# Predicted Binding of Nanobody Mutants to a Streptomyces Acetyltransferase

The target is an acetyltransferase from Streptomyces, possibly one domain of the full protein. Enzymes of this class transfer acetyl groups. The binder is a nanobody, numbered sequentially along the chain shown.

Target sequence: MTPTLHSERLEFAPYRSEDEEDFVTLLRNEEVCRWMGQDQVPEEDLRKAFRMMLTEIYPKNLFDVWGLWHEGQYVGHAEVKKTGNVDGHELITALAPAYWGKGLGTEVVRTLLRHAADNLGLKEAYGMVGAENAASLAMAERLGFRHVRDVVGDDGSVTKMVVISTADVL

Starting binder sequence: QVQLVESGGGLVQAGGSLRLSCVVSGSIRNIFSLGWYRQAPGKQRELVAAIIYEYYEEYVDSVKGRFTISKDNAKKTVYLQMNSLKPEDTADYFCNLRSFGRGSSNVWGQGTQVTVSS

The predicted pose of the binder on its target:
Amino acid sequence: MTPTLHSERLEFAPYRSEDEEDFVTLLRNEEVCRWMGQDQVPEEDLRKAFRMMLTEIYPKNLFDVWGLWHEGQYVGHAEVKKTGNVDGHELITALAPAYWGKGLGTEVVRTLLRHAADNLGLKEAYGMVGAENAASLAMAERLGFRHVRDVVGDDGSVTKMVVISTADVL
Amino acid sequence: QVQLVESGGGLVQAGGSLRLSCVVSGSIRNIFSLGWYRQAPGKQRELVAAIIYEYYEEYVDSVKGRFTISKDNAKKTVYLQMNSLKPEDTADYFCNLRSFGRGSSNVWGQGTQVTVSS
């Protein structure tokens, strides 16, 4: 079962059924998709993914996935999971645009790294960051992520694979 | 573009086995679902088996215990092992990939025909 976590300003909580619309709204947002380097996926796929969190992921403890709340308002999404991109775990994060530029992204990633080290026993964690997302790349560099390689999509888009040791979490 | 190429279909007698392969070309990204659908003549396309979130295998009830999905990430290949085949398994079998990555949100292969004779 995904545990509840807290950072300075955020609560990380497992989703409940009443959160489905907030989740779908976040991940269908065009600015959020662009920031994540993702196409906008069909709504039905997001709903299936959400419902599987409740019916399969949490009960079977397959991977950790949270909604993010700031002062009772839903503001984002976070995961620590395998994705098939690497032999290892990726950190996947998203924040609603109204909450960008406030240091919350850094706060989320630090909290996930502490969880990965302390609760999951992971020695490292990966990120996939679109090459055009300068803000996210700068954040990753400040946190101590190192570049592993570029992943070039069939459309010519470039995603940078980055990695950090959990032993050096500050 | 991500492309999916199926192989391994054919004619088999009831009770026999086939193994389907689906090779994924292009970049693999944050995959939500990778697996197999089938469509018999005059019927809608239906899920057969899929690997969800790299963690969970989903099967339609009619194939549970007979079909096994697996994948080899190094070869970028997903397999469907079909045992104890029945005439009602006769269909076109399609590989499908759904991902959150750019340019590959929902990709279909061309299909491979499976015919199960009595």

Every structure and outcome below is a prediction model's view of the interface, not a laboratory measurement.

The target site combines helices, strands and loops. Greasy residues (V41, L46, A49, M52, L62, F63) lie among acidic ones (D39, D45, E132, D154) and basic ones (K48, K81, K82). The starting binder, the first incumbent, meets them mainly through CDR2 and CDR3. Its E58 pairs with target K48, R98 with D45, and R102 with E132.

## 1. Mutant Y55D, F100L, G103P

Three binder positions change. In the incumbent, Y55 (CDR2) lies against target L62, F63 and K82, and its side chain hydrogen-bonds to the K82 backbone. F100 (CDR3) covers Q38, V41 and L46, while the G103 backbone hydrogen-bonds to D39.

The binder is altered by these edits, and its grip on the target is predicted to be loosened. The incumbent stands. The model gives no reliable placement for the mutant, so new contacts cannot be read. Losing two aromatic rings from greasy surfaces may contribute.

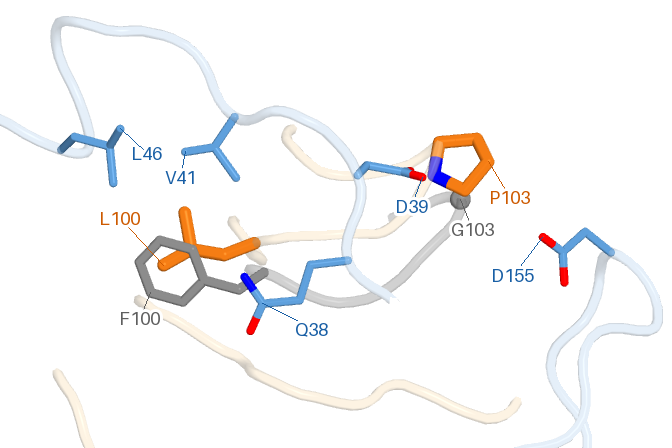
Close-up of F100L and G103P laid onto the earlier design's pose, with target Q38, D39, V41, L46 and D155; old side chains are gray, new ones orange and target residues blue. The close-ups each come from a single predicted structure, whose polar contacts are dashed; some don't hold up in repeat predictions, and the text doesn't count them.

## 2. Mutant I28V, F32I, Y53W

In CDR1, I28 grazes target N85 and F32 rests on K48 and A49. In CDR2, Y53 covers A49, I57 and F63.

Carrying these edits, the binder is predicted to attach to the target with about equal firmness. None is carried forward. V28 has no steady contact and I32 moves to M52. W53 reaches M52, I57, L62 and F63 and hydrogen-bonds to E56, but I52 loses M52 and Y56 loses E56. The broader tryptophan contact is probably offset by these losses.

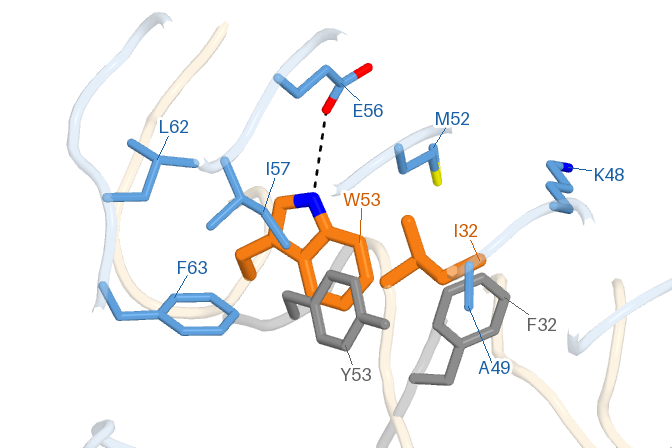
Close-up of Y53W and F32I with target K48, A49, M52, E56, I57, L62 and F63.

## 3. Mutant Y55Q, F100Y, G101R

Y55 and F100 still hold the contacts described for the first mutant. Between F100 and R102, G101 only skims target D39.

Computed for these edits: weaker binding to the target. The incumbent is retained. The interface is again too uncertain to interpret. Glutamine lacks the aromatic ring of Y55, which may matter, but the three edits cannot be separated.

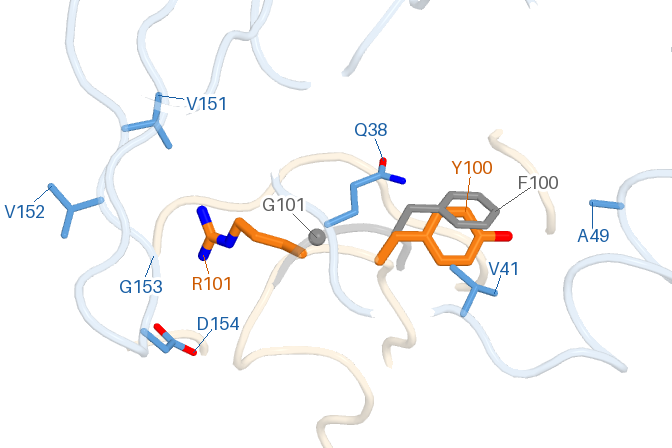
Close-up of F100Y and G101R with target Q38, V41, A49, V151, V152, G153 and D154.

## 4. Mutant Y53L, F100M

Y53 covers target A49, I57 and F63; F100 covers Q38, V41 and L46. Both edits replace an aromatic side chain with a flexible greasy one.

The binder is altered by this pair, and its grip is predicted to be loosened. Neither edit is kept. No trustworthy pose emerges. Loss of aromatic surface is a possible cause, without showing which position matters more.

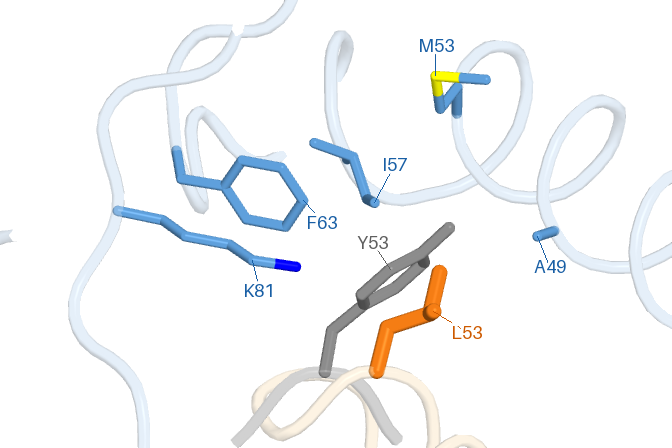
Close-up of Y53L with target A49, M53, I57, F63 and K81.

## 5. Mutant I28L, Y55D

I28 makes only slight contact with target N85. Y55 lies on L62, F63 and K82 and hydrogen-bonds to the K82 backbone.

Carrying these edits, the binder is predicted to attach to the target less firmly. The incumbent remains unchanged. The model does not settle on a dependable pose. Aspartate is small and charged, so it is likely a poor replacement for a ring beside L62 and F63.

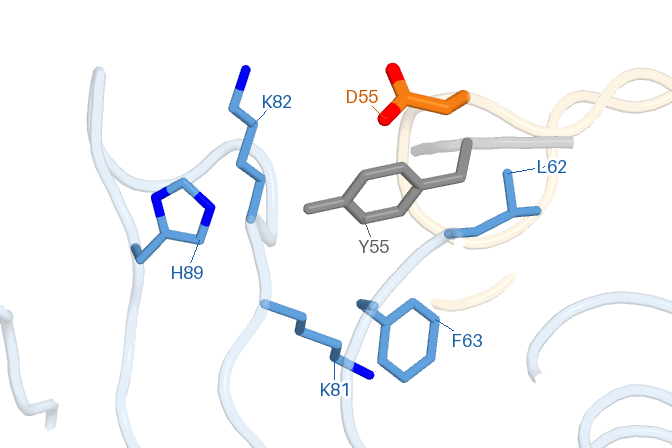
Close-up of Y55D laid onto the earlier design's pose, with target L62, F63, K81, K82 and H89.

## 6. Mutant N30R, Y56V

N30 (CDR1) brushes target Q38, K81, T83, N85 and I92. Y56 (CDR2) rests on M52 and E56.

Computed for these edits: tighter binding to the target. Both are carried forward in a new incumbent. R30 lightly touches M36, Q38, I92 and M128, while V56 keeps the M52 and E56 contacts. Elsewhere V2 gains D154, the R29 backbone bonds to N85, and Y53 bonds to E79, though F100 loses L46. Arginine's longer reach may help, but the edits arrive together.

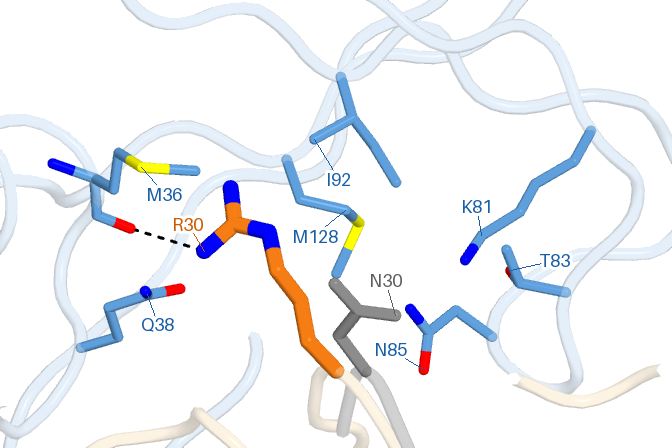
Close-up of N30R with target M36, Q38, K81, T83, N85, I92 and M128.

## 7. Mutant V56Y, F100M

V56Y restores the starting residue at a position now resting on target M52 and E56. F100 covers Q38 and V41 and shares a backbone-to-backbone hydrogen bond with D39.

The binder is altered by these edits, and its grip is predicted to be greatly loosened. The incumbent holds. Y56 keeps both contacts, whereas M100 keeps only V41 and loses the D39 bond. V2 also leaves D154. The reduced contact at position 100 is a likely contributor.

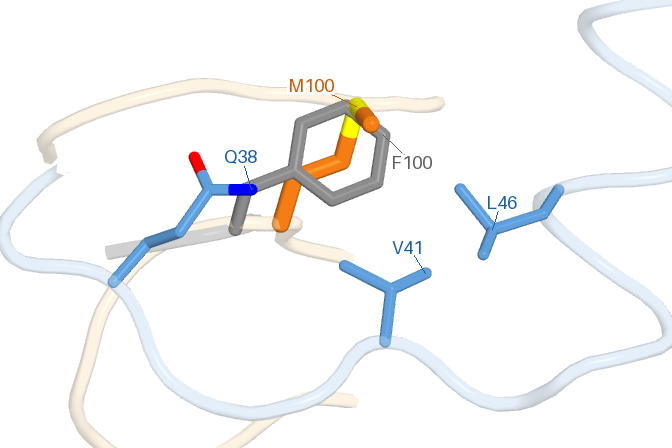
Close-up of F100M with target Q38, V41 and L46.

## 8. Mutant I28V, R29F, Y53L

I28 grazes target N85, and the R29 backbone hydrogen-bonds to it. Y53 covers A49, M53, F63 and E79, with a side-chain hydrogen bond to E79.

Carrying these edits, the binder is predicted to attach to the target more firmly. All three enter the new incumbent. The V28 backbone now bonds to N85, F29 rests on M128, and L53 keeps only A49. R102 gains S157, while V2 loses its D154 contacts. The greasy match between F29 and M128 may outweigh what L53 gives up.

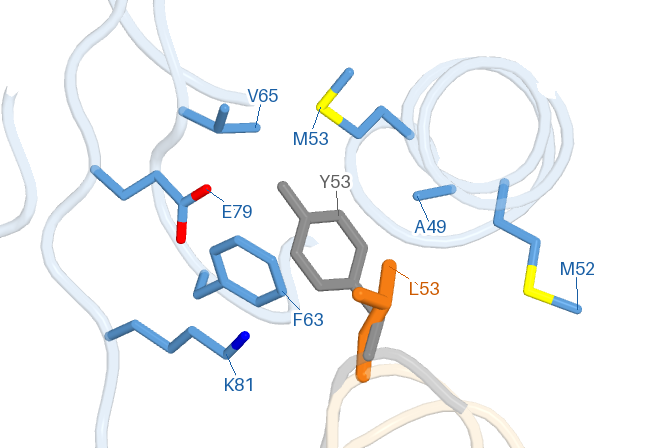
Close-up of Y53L with target A49, M52, M53, F63, V65, E79 and K81.

## 9. Mutant S33I, E58D

S33 (CDR1) has no steady target contact. E58 (CDR2) forms a salt bridge with target K48.

Computed for these edits: weaker binding to the target. Neither is adopted. I33 still makes no steady contact and D58 retains the salt bridge, but R30 loses M36 and F32 loses K48. The direct contacts do not explain the result; bulkier I33 may disturb its CDR1 neighbors.

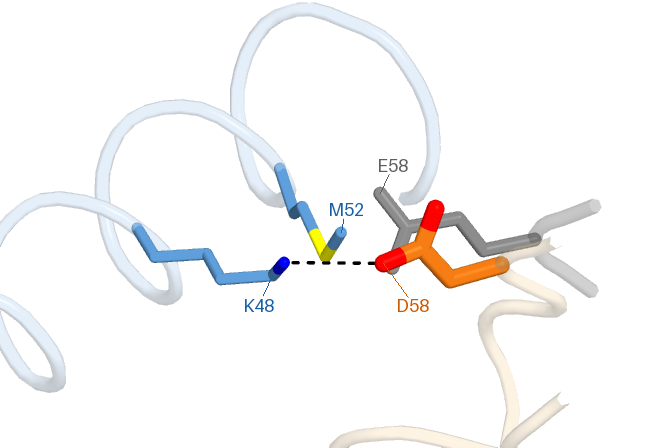
Close-up of E58D with target K48 and M52.

## 10. Mutant F32L, G101S

F32 rests on target D45 and K48. G101 skims G37, Q38 and D39.

The binder is altered by these edits, and its grip is predicted to stay about as it was. The incumbent is not replaced. L32 keeps D45 but loses K48, and S101 only skims D39. R30 gains a side-chain hydrogen bond to the M128 backbone while leaving M36. These small gains and losses plausibly balance.

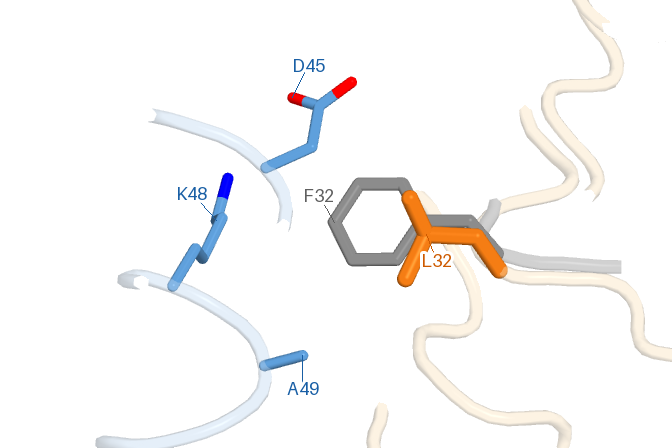
Close-up of F32L with target D45, K48 and A49.

## 11. Mutant G101R, G103H

G101 lightly touches target G37, Q38 and D39; the G103 backbone hydrogen-bonds to D39.

Carrying these edits, the binder is predicted to attach to the target less firmly. Both are left behind. R101 merely grazes D39 and D154, and H103 touches D39 without the bond. F29 gains V151, but the V28 backbone loses N85, and R102 loses G37 and its salt bridge with E132. Losing that charge pairing is a likely cost.

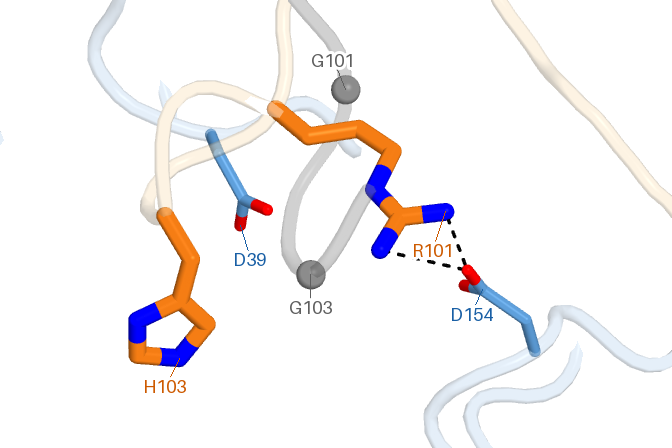
Close-up of G101R and G103H, with the old binder laid onto the new pose and target D39 and D154 shown.

## 12. Mutant F32K, F100K

F32 rests on target D45 and K48. F100 covers Q38 and V41 and shares a backbone-to-backbone bond with D39.

Computed for these edits: much weaker binding to the target. The incumbent stays in place. The pose shifts: K32 contacts and hydrogen-bonds to Q38, while K100 is left with a backbone-to-backbone bond to Q40. Y55 now bonds to the A49 backbone, and R30 loses M36 and its Q38 bond. Charged lysine is probably a poor substitute for phenylalanine near V41.

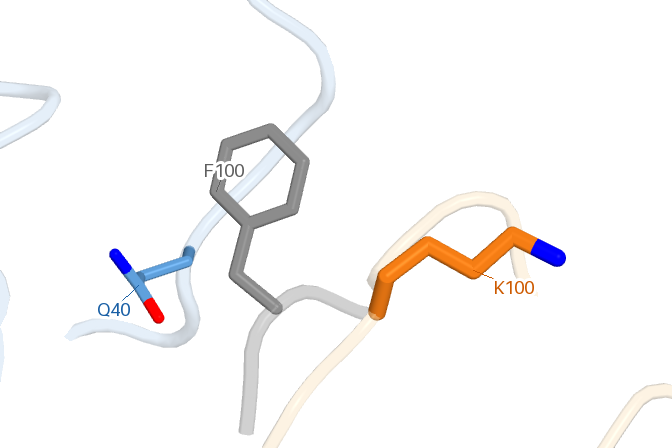
Close-up of F100K, with the old binder laid onto the new pose and target Q40 shown.

## 13. Mutant S27D, Y55L, G101F

S27 (CDR1) rests on target V151. Y55 covers L62, F63 and K81 and hydrogen-bonds to the K82 backbone. G101 skims G37, Q38 and D39.

The binder is altered by these edits, and its grip is predicted to be greatly loosened. None is retained. The pose is different: D27 forms a salt bridge with K82, L55 rests on E56, and F101 covers F23, L27, L46 and A49. Leucine cannot replace tyrosine's side-chain hydrogen bond, though the changed pose prevents assigning blame.

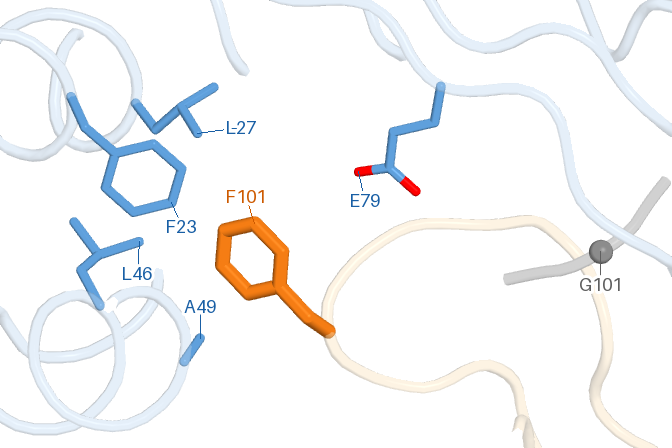
Close-up of G101F, with the old binder laid onto the new pose and target F23, L27, L46, A49 and E79 shown.

## 14. Mutant F29Y, G101S

F29 rests on target M128. G101 lightly touches G37, Q38 and D39.

Carrying these edits, the binder is predicted to attach to the target more firmly. Both join the new incumbent. Y29 covers M128, V151 and T159, and its side chain hydrogen-bonds to T159 and the G37 backbone. S101 only skims D39. R30 gains E90 and I92 but leaves M36, and R102 bonds to the V158 backbone. Tyrosine's added hydroxyl likely helps by combining polar and aromatic contact.

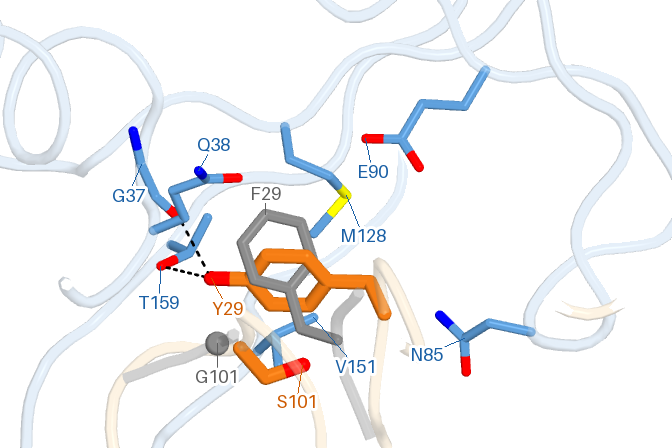
Close-up of F29Y and G101S with target G37, Q38, N85, E90, M128, V151 and T159.

## 15. Mutant R30E, I52V

R30 hydrogen-bonds to target Q38 and the M36 backbone, contacts E90 and I92, and forms a salt bridge with E90. I52 (CDR2) rests on M52.

Computed for these edits: weaker binding to the target. The incumbent is kept. E30 pairs with K81 but sits near like-charged E79 and E90; V52 still reaches M52. The Y29 backbone gains N85, while R102 loses its bonds to T159 and the V158 backbone. Charge repulsion at position 30 is a plausible cause.

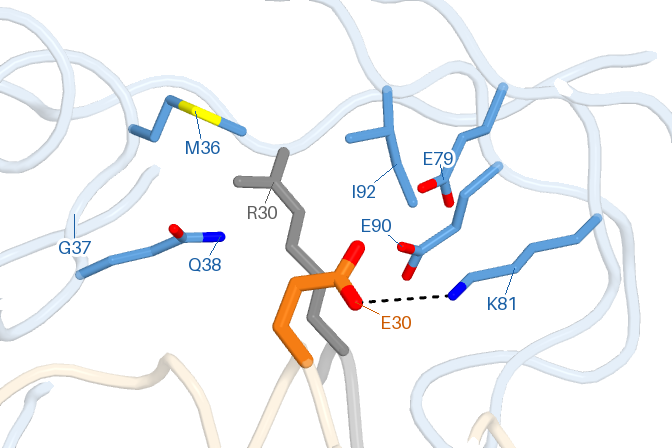
Close-up of R30E with target M36, G37, Q38, E79, K81, E90 and I92.

## 16. Mutant G103T, S104Y

The G103 backbone hydrogen-bonds to target D39 and also, backbone to backbone, with D154. S104 grazes D154.

The binder is altered by these edits, and its grip is predicted to be loosened. Neither is carried forward. T103 only brushes D39. Y104 gains P42, a side-chain bond to D45 and a backbone bond to D39, but Y29 loses V151 and its bonds to T159 and the G37 backbone. The bulkier side chains may disturb this close-fitting loop.

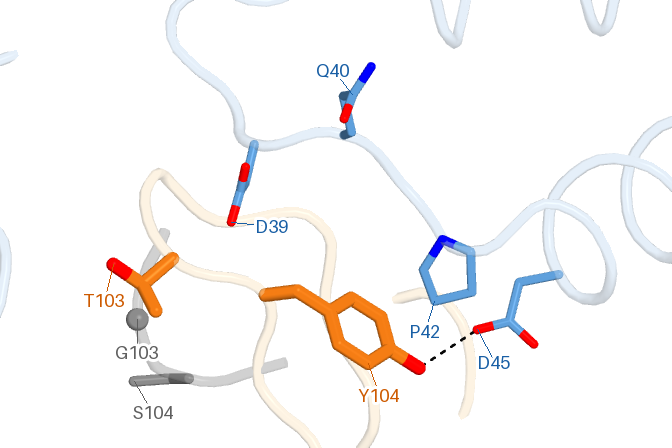
Close-up of G103T and S104Y, with the old binder laid onto the new pose and target D39, Q40, P42 and D45 shown.

## 17. Mutant V56R, F100L, R102K

V56 rests on target M52 and E56. F100 covers Q38, V41 and L46 and shares a backbone bond with D39. R102 contacts G37, Q38, D39 and S157, pairs with E132, and hydrogen-bonds to T159 and the V158 backbone.

Carrying these edits, the binder is predicted to attach to the target much less firmly. The incumbent survives unchanged. R56 keeps both contacts, and L100 loses only L46. K102 keeps Q38, D39 and S157 but loses the E132 salt bridge and the T159 and V158 bonds. Lysine is also positive, yet apparently cannot reproduce arginine's contacts here.

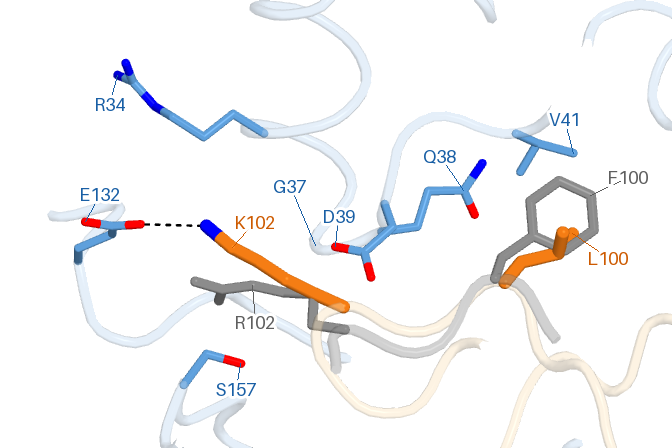
Close-up of R102K and F100L with target R34, G37, Q38, D39, V41, E132 and S157.

## 18. Mutant F32N, G103A

F32 rests on target D45, K48 and A49. The G103 backbone bonds to D39 and D154.

Computed for these edits: much weaker binding to the target. Neither is accepted. N32 barely reaches D45, while A103 contacts D154 and D155 without the former backbone bonds. Y29 loses its G37 backbone bond, R30 loses E90, and F100 loses L46. Small, polar asparagine likely gives up useful greasy contact.

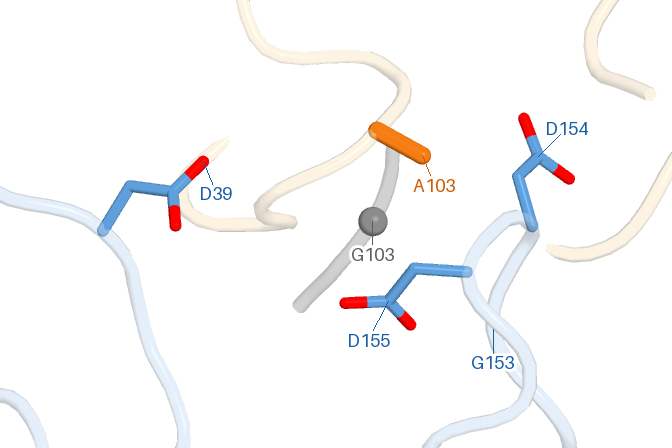
Close-up of G103A with target D39, G153, D154 and D155.

## Final design and lessons

The overall best is the incumbent formed by F29Y and G101S. Relative to the start it carries I28V, R29Y, N30R, Y53L, Y56V and G101S, and its predicted binding is far stronger.

Final binder sequence: QVQLVESGGGLVQAGGSLRLSCVVSGSVYRIFSLGWYRQAPGKQRELVAAIILEYVEEYVDSVKGRFTISKDNAKKTVYLQMNSLKPEDTADYFCNLRSFSRGSSNVWGQGTQVTVSS

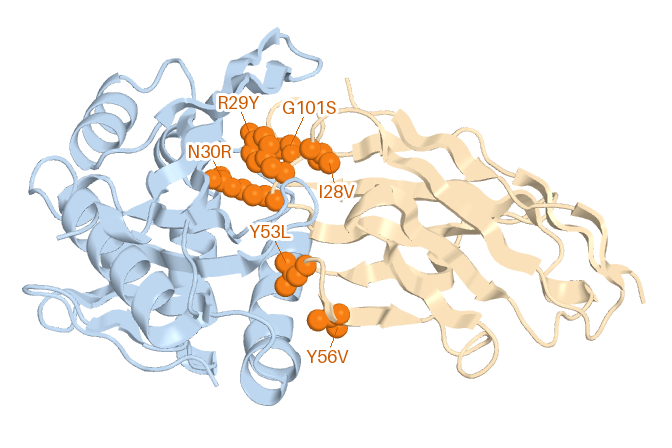
The whole final complex, with the target pale blue, the binder pale orange and side chains that differ from the start shown as orange spheres.

The predictions favor an aromatic anchor at binder position 100, over target Q38, V41 and L46. Leucine, methionine, lysine and even tyrosine appear only in weaker mutants, though always alongside other edits. Tyrosine at 55 suits L62, F63 and the K82 backbone; aspartate, glutamine and leucine all accompany losses. At 32, a greasy side chain seems sufficient: isoleucine and leucine appear in roughly neutral mutants, lysine and asparagine in much weaker ones.

In CDR1, tyrosine at 29 offers both ring and hydroxyl to M128, V151, T159 and G37. Arginine at 30 suits E90, whereas glutamate risks repulsion. In CDR3, arginine at 102 answers E132 and nearby polar groups, and lysine looks weaker. Glycine at 103 is best left alone: proline, histidine, threonine and alanine all coincide with losses. Serine is tolerated at 101, while arginine and phenylalanine there accompany weaker predictions.

Positions 53 and 56 are more forgiving than their starting tyrosines suggest, since leucine and valine both sit in the final design. Glutamate at 58 is the safer partner for K48. R98, facing D45, is never varied, so its importance remains an inference. Overall, the predictions favor keeping the aromatic anchors, matching arginines to acidic patches, and avoiding bulk at 103 or negative charge at 30. Because most edits arrive in groups, these are guides for further testing, not isolated effects.